Scientist: How does a nanobody grip a surface where acidic and basic side chains lie among hydrophobic ones? The target is a hemerythrin-like domain-containing protein from Methanobacterium.

Its sequence is: MAENNVYELLKNDHDNIKNLLRETIQHKDPSQFPKIQKEWESHMLGEEIYFYPALRKKESFIVLERYEEHELGKKLIYELDKLDKNDERWMPKMGVLQEIIELHIDEEEKEIFPKAKEIISGDKEKHIRDKIRDEKSRYVKSYL

The starting nanobody is: EVQLVESGGGLVQAGGSLRLSCVASGINAGLSKAAWYRQPPGNERDWVATIDYGRTFYADSVKGRFTVSRDNAKNTLYLQMNSLEPEDTATYYCWDMYKDIWGQGTLVTVSS

The predicted pose of the binder on its target:
């Protein structure tokens, strides 16, 4: 049990993905891209299935903004996956992905987390944490 | 106003197959971000499958047996269920995350 609550679980994901993005760009090394894709996709899935729905009715605007940011990230990941890693646009596109993900993470930790702590009861928070933890384990196993 | 309508449920013997459909209707009816859920009798509703940018994601309990797909031209989400087991007995729901709406559900009963 590494994380005591859903916010620690999500923040650990945030820290891991930020490090992967920074390393990839600093070293100009696309070999980490499959791991970035896997980590970010599993993170987004858990939020969309379990975390954001708990906030959707009370904080509709900021949840919808996070959904839109997820869609931009998904679009960029899709394009990066299809683009030849030697194409001159590949690394600039990774740079844009990094900017979108880091902005998303900053807004989530600064705005969503405090509001979620006010809205989500302790028991419901633990239920969400457990569901997301289980989903991440299943996603990793299913990703070839 | 958008409505989701599931269909294709029914009674089937273990080992059988069913194909579920979820159709979005109404003004601006396209499915935005939709997923399949199911609620077994006496249990909570739980996630089954999602399709996103052509990538598919499945709960571990259905992986390899179920296939989610989407026809954007028909505003329809599908769930092909093969090798059905009694544990798959549930009401199956379609949920659109952006619109925060659920369909009415379609009952699937798998007899042994």
């Amino acid at each position: 049990m590494a994380e005591n609550n859903v916010y620690e679980l999500l923040k650990n994901d945030h820290d891991n993905i930020k490090n992967l993005l920074r390393e990839t760009i600093q070293h100009k090394d696309p070999s980490q891209f499959p791991k970035i894709q896997k980590e970010w996709e599993s993170h987004m899935l858990g939020e969309e299935i379990y975390f954001y729905p708990a906030l959707r009715k009370k904080e509709s605007f900021i949840v919808l903004e996070r959904y839109e940011e997820h869609e931009l990230g998904k679009k960029l990941i899709y394009e990066l996956d299809k683009l030849d890693k030697n194409d001159e646009r590949w690394m600039p596109k990774m740079g844009v992905l990094q900017e979108i993900i880091e902005l998303h993470i900053d807004e989530e930790e600064k705005e969503i987390f405090p509001k979620a702590k006010e809205i989500i009861s302790g028991d419901k928070e633990k239920h969400i944490r457990d569901k997301i933890r289980d989903e991440k384990s299943r996603y990793v196993k299913s990703y070839l | 106003e958008v409505q989701l309508v599931e269909s294709g449920g029914g009674l089937v013997q273990a080992g059988g197959s069913l194909r579920l459909s979820c159709v979005a209707s109404g003004i601006n009816a396209g499915l935005s971000k939709a997923a399949w859920y199911r609620q077994p009798p006496g249990n909570e509703r739980d996630w089954v499958a999602t399709i996103d940018y052509g990538r598919t994601f499945y709960a571990d309990s259905v992986k390899g047996r179920f296939t989610v797909s989407r026809d954007n031209a028909k505003n329809t989400l599908y769930l092909q269920m093969n090798s059905l087991e009694p544990e798959d007995t549930a009401t199956y729901y379609c949920w659109d995350m952006y619109k925060d709406i659920w369909g009415q559900g379609t009952l699937v009963t798998v007899s042994s």

Colleague: It has to cover the greasy patches without leaving buried charges unpaired. The structures and binding effects here are model predictions, so experiments might disagree. Numbering is sequential along each chain, not by an antibody scheme. Each candidate is built on and compared with the baseline, the best design so far.

Scientist: Would isoleucine in place of Gly54, with alanine in place of Phe57, disrupt predicted binding?

Colleague: No, predicted binding is enhanced, and both CDR2 mutations enter the baseline. Glycine has no steady contact, whereas Ile54 rests against the target's Lys74, Lys75 and Tyr78 and forms a backbone hydrogen bond with its Leu144. Ala57 keeps target Leu45 but loses Tyr139, and binder Lys33 gains a salt bridge to target Glu48. The added packing plausibly helps, though neither mutation is tested alone.

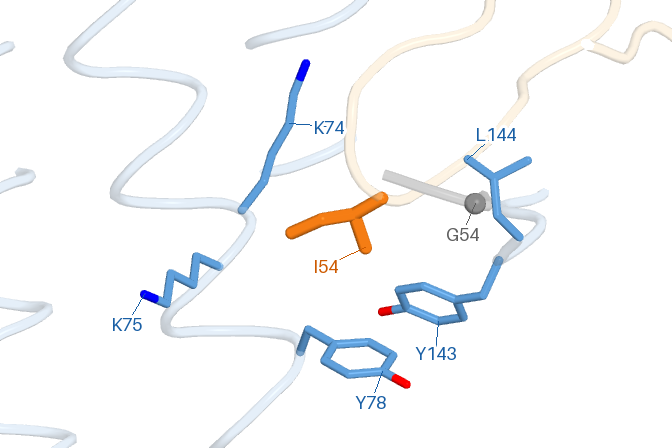
Isoleucine (orange) in place of Gly54 (gray), with the old binder laid onto the new pose and target Lys74, Lys75, Tyr78 and Leu144 in blue. Dashes in these pictures mark polar contacts in a single prediction; some don't hold up in repeat predictions, and the text doesn't count them.

Scientist: Would serine in place of Lys33 and tyrosine in place of Asp100 be expected to mature affinity?

Colleague: No, predicted affinity erodes sharply. In CDR1, Ser33 trades salt bridges with target Glu48 and Glu71 for a hydrogen bond to Glu71. In CDR3, Tyr100 lies against target Arg56 and Lys57 but cannot pair charges with the lysine. Losing ion pairs in both loops is the likely cost.

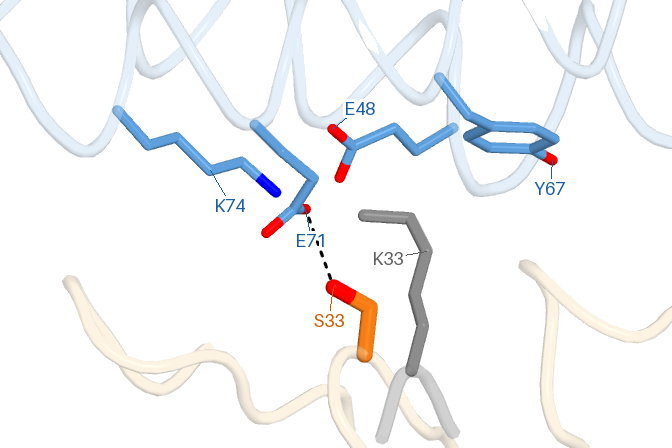
Serine in place of Lys33, near target Glu48, Tyr67, Glu71 and Lys74.

Scientist: Up, down or flat: where does modelled binding go with leucine in place of Ile51 and glutamate in place of Asp52?

Colleague: Far down, with no reliable pose predicted. In the baseline, Ile51 touches target Leu144 and Asp52 forms a salt bridge with target Lys74. Both mutations conserve chemistry, so shape or reach may matter here.

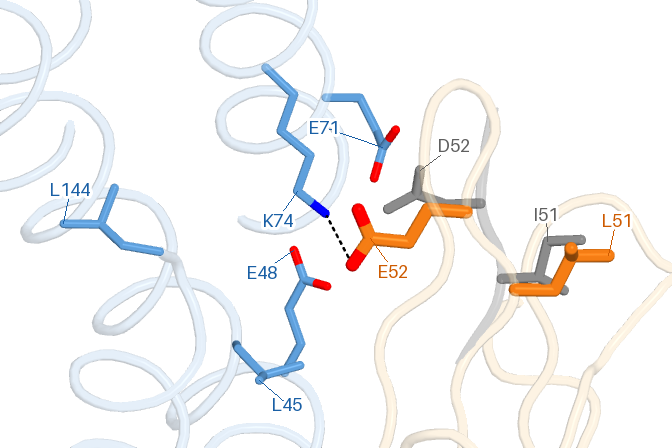
Leucine in place of Ile51 and glutamate in place of Asp52, with target Glu71, Lys74 and Leu144.

Scientist: Do isoleucine in place of Thr50 and threonine in place of Asp100 make the modelled association less stable?

Colleague: Yes, it is predicted to be much less stable. Binder position 50, in CDR2, only grazes the target either way. Thr100 hydrogen-bonds to target Arg56 but gives up the Lys57 salt bridge, and binder Tyr37 loses its hydrogen bond to the backbone of target Ile49. New hydrogen bonds elsewhere apparently fail to compensate.

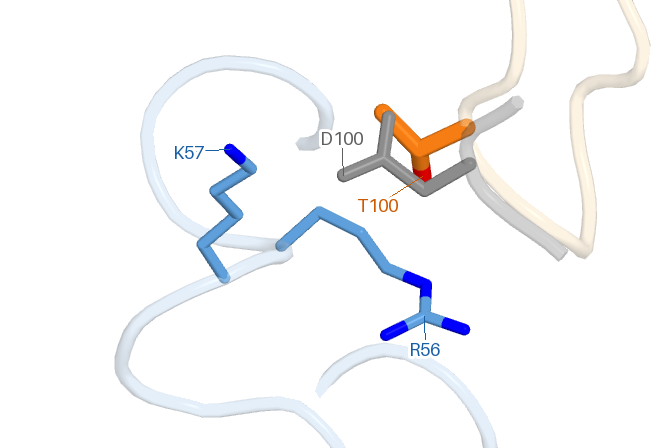
Threonine in place of Asp100, beside target Arg56 and Lys57.

Scientist: Is valine in place of Ile54, with methionine in place of Tyr98, bad news for predicted binding?

Colleague: Yes, the prediction is bad news. Val54 keeps target Tyr78 and the backbone bond but no longer reaches Lys74 or Lys75. In CDR3, Met98 preserves tyrosine's contacts and adds target Leu64, so I suspect the shortened side chain at 54, though losing the aromatic ring could also matter.

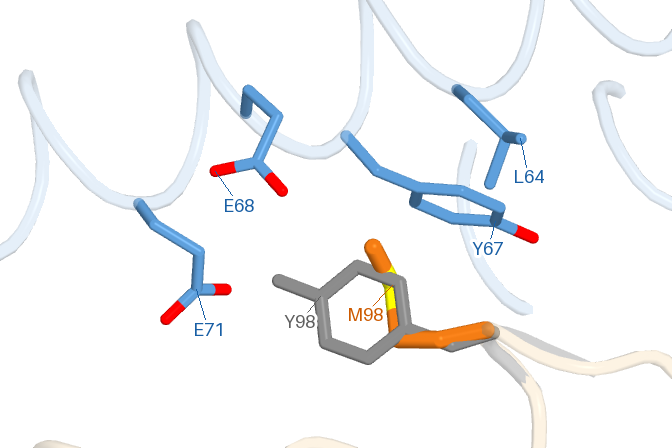
Methionine in place of Tyr98, with target Leu64, Tyr67, Glu68 and Glu71.

Scientist: Would ordering tyrosine in place of Arg55 and tryptophan in place of Tyr98 give me a better predicted binder?

Colleague: Yes, a far better one is predicted, and both mutations join the baseline. Tyr55 exchanges a salt bridge with target Glu41 for a hydrogen bond, keeps Lys74 and Tyr143, and adds Lys141. Trp98 retains its backbone bond to target Arg56 and spreads beyond Tyr67 onto Leu64, Glu68 and Glu71. Broad rings can cover the carbon stems of charged residues, which may explain the joint gain.

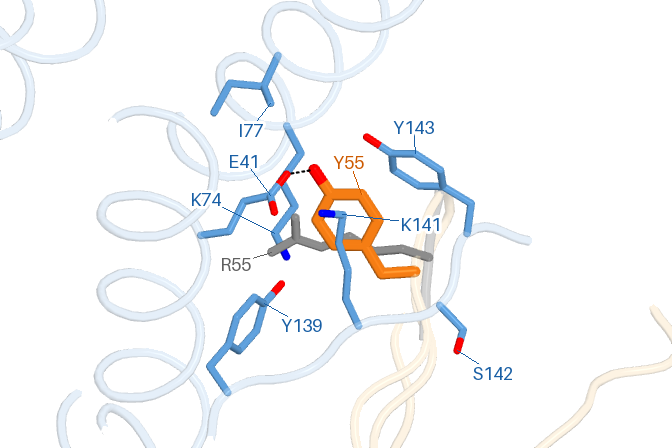
Tyrosine in place of Arg55, among target Glu41, Lys74, Lys141 and Tyr143.

Scientist: Would glycine in place of Asp52 and threonine in place of Ile54 disrupt computed binding?

Colleague: Yes, computed binding weakens. Gly52 gives up the salt bridge to target Lys74. The smaller, more polar Thr54 holds target Tyr78 but loses Lys74, Tyr143 and the backbone bond to Leu144. Binder Tyr55 finds new hydrogen bonds, seemingly too little to offset this.

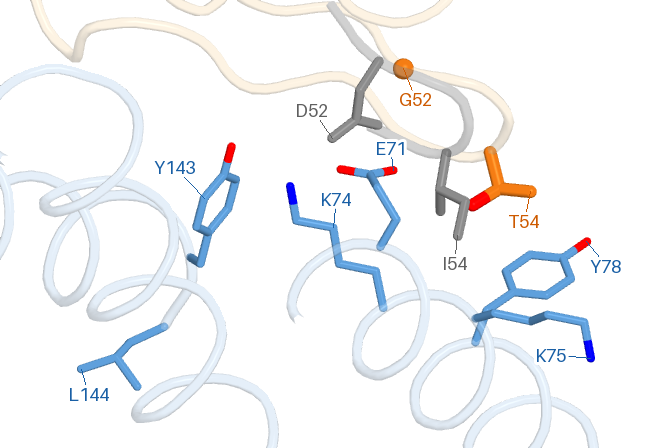
Glycine in place of Asp52 and threonine in place of Ile54, with target Lys74, Tyr78, Tyr143 and Leu144.

Scientist: Would leucine in place of Asp52 and isoleucine in place of Tyr55 count as affinity maturation in the model?

Colleague: No, modelled affinity erodes severely, and the pose is uncertain. These hydrocarbon side chains cannot supply Asp52's salt bridge to target Lys74 or Tyr55's hydrogen bond to target Glu41, a plausible reason.

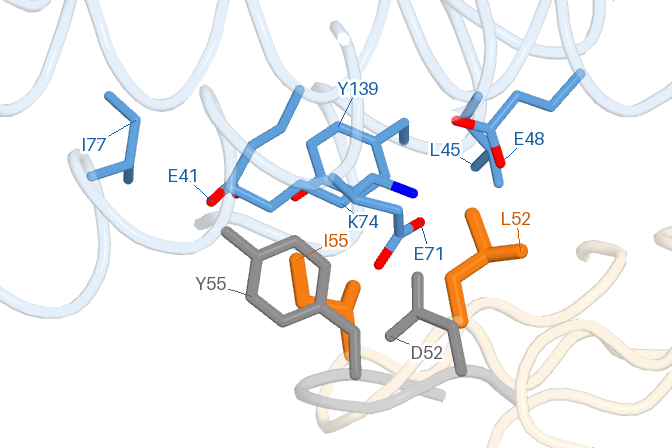
Leucine in place of Asp52 and isoleucine in place of Tyr55, with target Glu41, Glu71 and Lys74.

Scientist: With valine in place of Asp52 and serine in place of Thr56, is predicted binding up, down or flat?

Colleague: Steeply down, and the model offers no trustworthy complex. Thr56 bonds to target Ser142 through its backbone, which serine could also do, so suspicion falls more on removing the charge at 52.

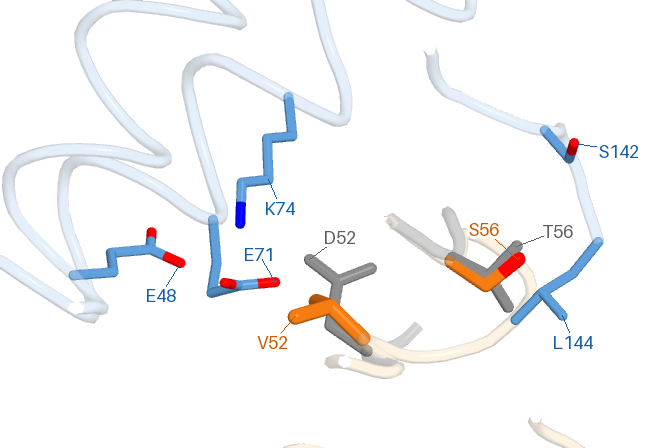
Valine in place of Asp52 and serine in place of Thr56, laid onto the earlier design's pose, with target Lys74, Ser142 and Leu144.

Scientist: Does asparagine in place of Ile54, with tyrosine in place of Lys99, destabilize the predicted association?

Colleague: Yes, the predicted association is less stable. Asn54 keeps target Tyr78 and the Leu144 backbone bond but lets go of Lys74 and Tyr143. Binder position 99 only brushes target Arg56 before and after. This suggests that 54 needs hydrophobic bulk as well as its backbone bond.

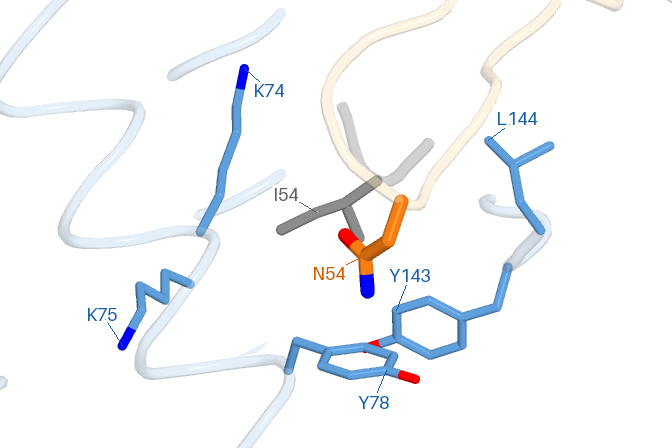
Asparagine in place of Ile54, with target Lys74, Tyr78, Tyr143 and Leu144.

Scientist: Are asparagine in place of Tyr55 and glutamine in place of Asp100 bad news in the model?

Colleague: Yes, very bad news for predicted binding. Asn55 merely skims the surface that the ring covers, losing the hydrogen bond to target Glu41. Neutral Gln100 stays against target Arg56 without the Lys57 salt bridge. Either loss could contribute.

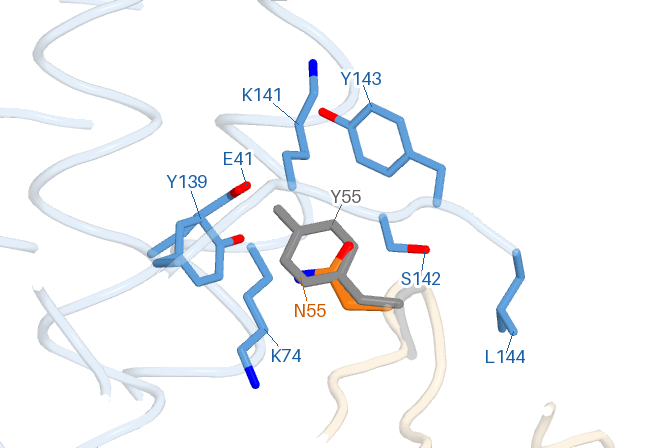
Asparagine in place of Tyr55, with target Glu41, Lys74, Lys141 and Tyr143.

Scientist: If I order lysine in place of Trp98 and arginine in place of Asp100, should I expect a better binder?

Colleague: No, expect a far worse one, with no dependable pose from which to read contacts. The mutations remove the ring covering target Leu64 and Tyr67 and add positive charge where the baseline meets target Arg56 and Lys57, so lost packing and repulsion are reasonable guesses.

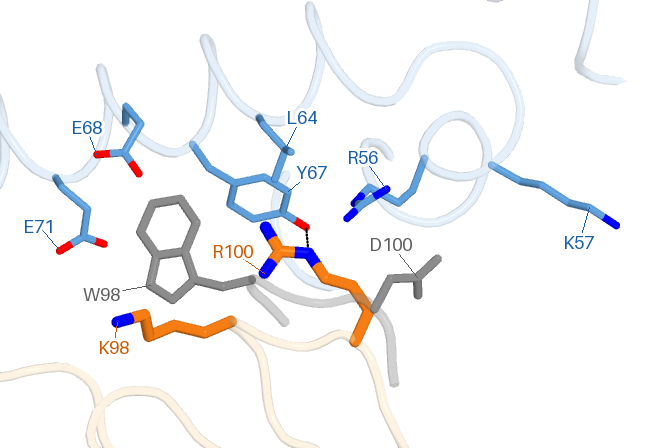
Lysine in place of Trp98 and arginine in place of Asp100, with target Arg56, Lys57, Leu64 and Tyr67.

Scientist: Would tyrosine in place of Asp52 and tryptophan in place of Tyr55 disrupt modelled binding?

Colleague: Yes, modelled binding is badly disrupted, and no convincing arrangement emerges. Both original residues meet target Lys74. Larger rings may crowd that spot while depriving the lysine of its acidic partner.

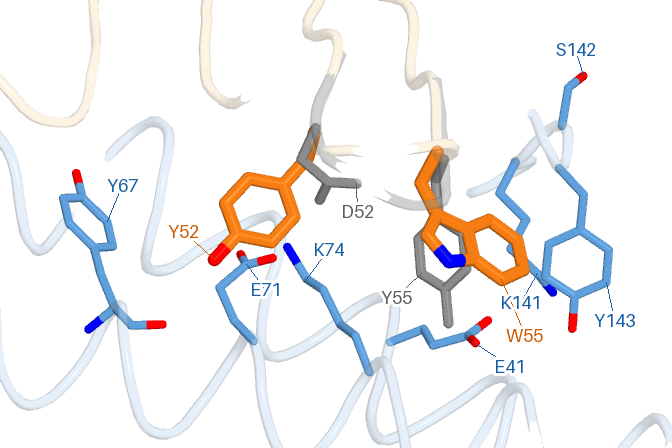
Tyrosine in place of Asp52 and tryptophan in place of Tyr55, laid onto the earlier design's pose, with target Glu41, Lys74 and Tyr143.

Scientist: Are asparagine in place of Asp52 and glycine in place of Asp100 predicted to mature affinity?

Colleague: No, predicted affinity erodes greatly. Asn52 hardly meets target Lys74, Gly100 hardly meets target Arg56, and both salt bridges vanish. Binder Ile54 and Tyr55 also slip off target Lys74. Asparagine is about the size of aspartate, which points toward charge, although the glycine clouds that comparison.

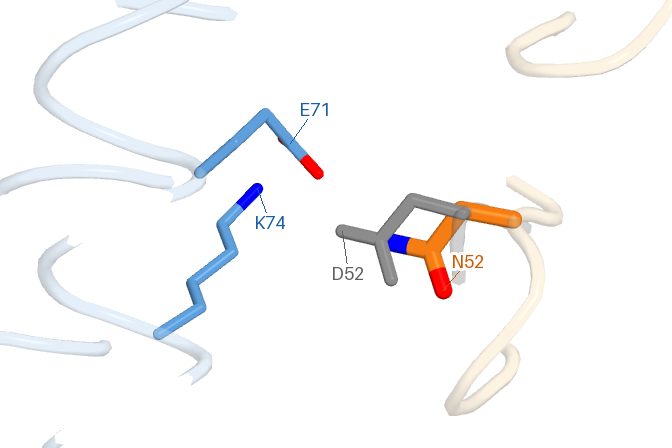
Asparagine in place of Asp52, near target Glu71 and Lys74.

Scientist: Up, down or flat: what is predicted for valine in place of Tyr53 and valine in place of Thr56?

Colleague: Predicted binding goes up, and both mutations enter the baseline. Val56 keeps the backbone bond to target Ser142 and now nestles against Leu144, plausibly because a methyl suits leucine better than a hydroxyl does. Binder position 53 makes only glancing contact either way, leaving its role unexplained.

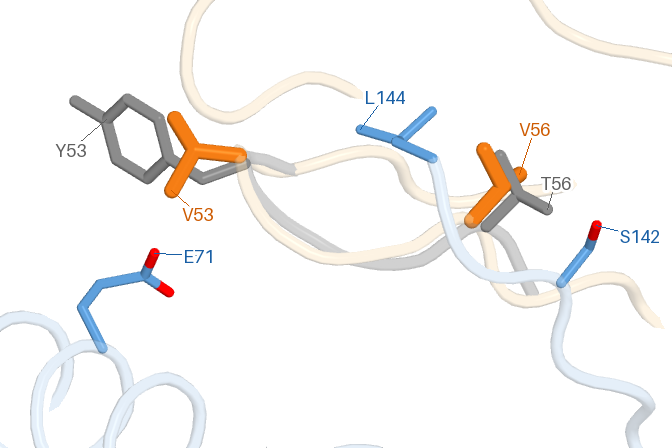
Valines in place of Tyr53 and Thr56, with target Glu71, Ser142 and Leu144.

Scientist: Do proline in place of Asp52 and tyrosine in place of Trp95 make the computed association less stable?

Colleague: Yes, computed stability falls a long way. Pro52 loses the salt bridge to target Lys74 and might also distort the loop. In CDR3, Tyr95 gives up tryptophan's contact with target Pro53 and only grazes Arg56. Both losses may count.

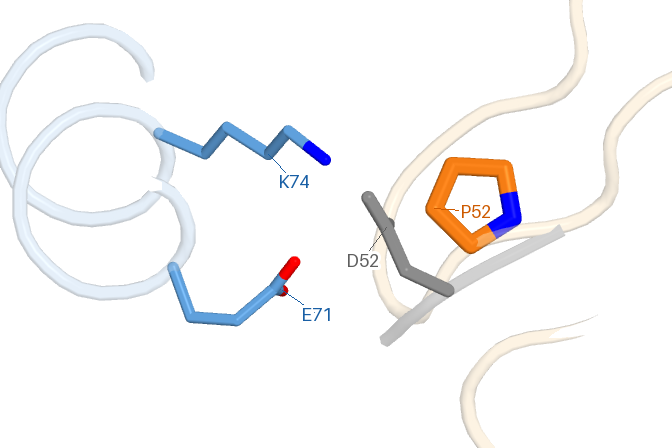
Proline in place of Asp52, near target Glu71 and Lys74.

Scientist: Which design comes out best overall?

Colleague: The one carrying Val53, Ile54, Tyr55, Val56, Ala57 and Trp98. It is predicted to bind far better than the start, with a confidently modelled interface.

Its sequence is: EVQLVESGGGLVQAGGSLRLSCVASGINAGLSKAAWYRQPPGNERDWVATIDVIYVAYADSVKGRFTVSRDNAKNTLYLQMNSLEPEDTATYYCWDMWKDIWGQGTLVTVSS

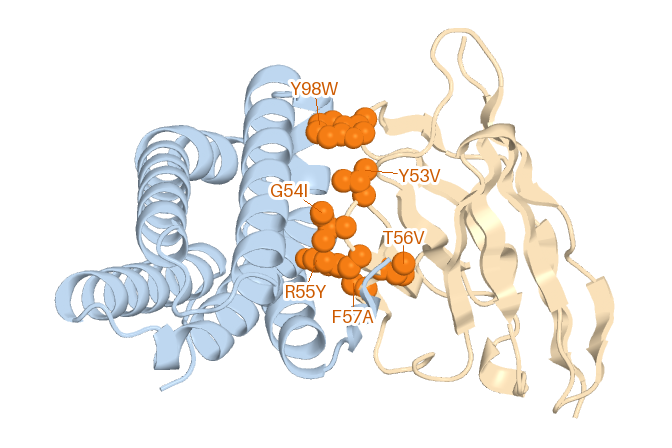
The whole final complex, with the target pale blue, the binder pale orange and side chains that differ from the start as orange spheres.

Scientist: So what does this target want from a binder?

Colleague: The predictions favor charge pairs with hydrophobic packing around them. Binder Lys33 pairs with target Glu48 and Glu71, binder Asp52 with target Lys74, and binder Asp100 with target Lys57. Every candidate replacing one of these fares worse, though always alongside a second mutation.

In CDR2, they favor a bulky aliphatic residue at 54 against target Lys74 and Tyr78, tyrosine at 55 against target Glu41 and Tyr143, and a small hydrophobe at 56 beside target Leu144. The backbones of binder residues 54, 56 and 58 bond to the target's terminal stretch at Leu144, Ser142 and Val140. In CDR3, they favor tryptophan at 98 across the target helix bearing Tyr67, and at 95 on target Pro53. Binder framework residue Trp47 covers target Leu45 and Ile49, but no candidate tests it.

The predictions argue against removing those charges, lengthening Asp52 even to glutamate, shrinking Ile54 or making it polar, and giving up the rings at 55, 95 and 98. They favor added bulk where it extends packing and leaves the salt bridges from binder positions 33, 52 and 100 intact.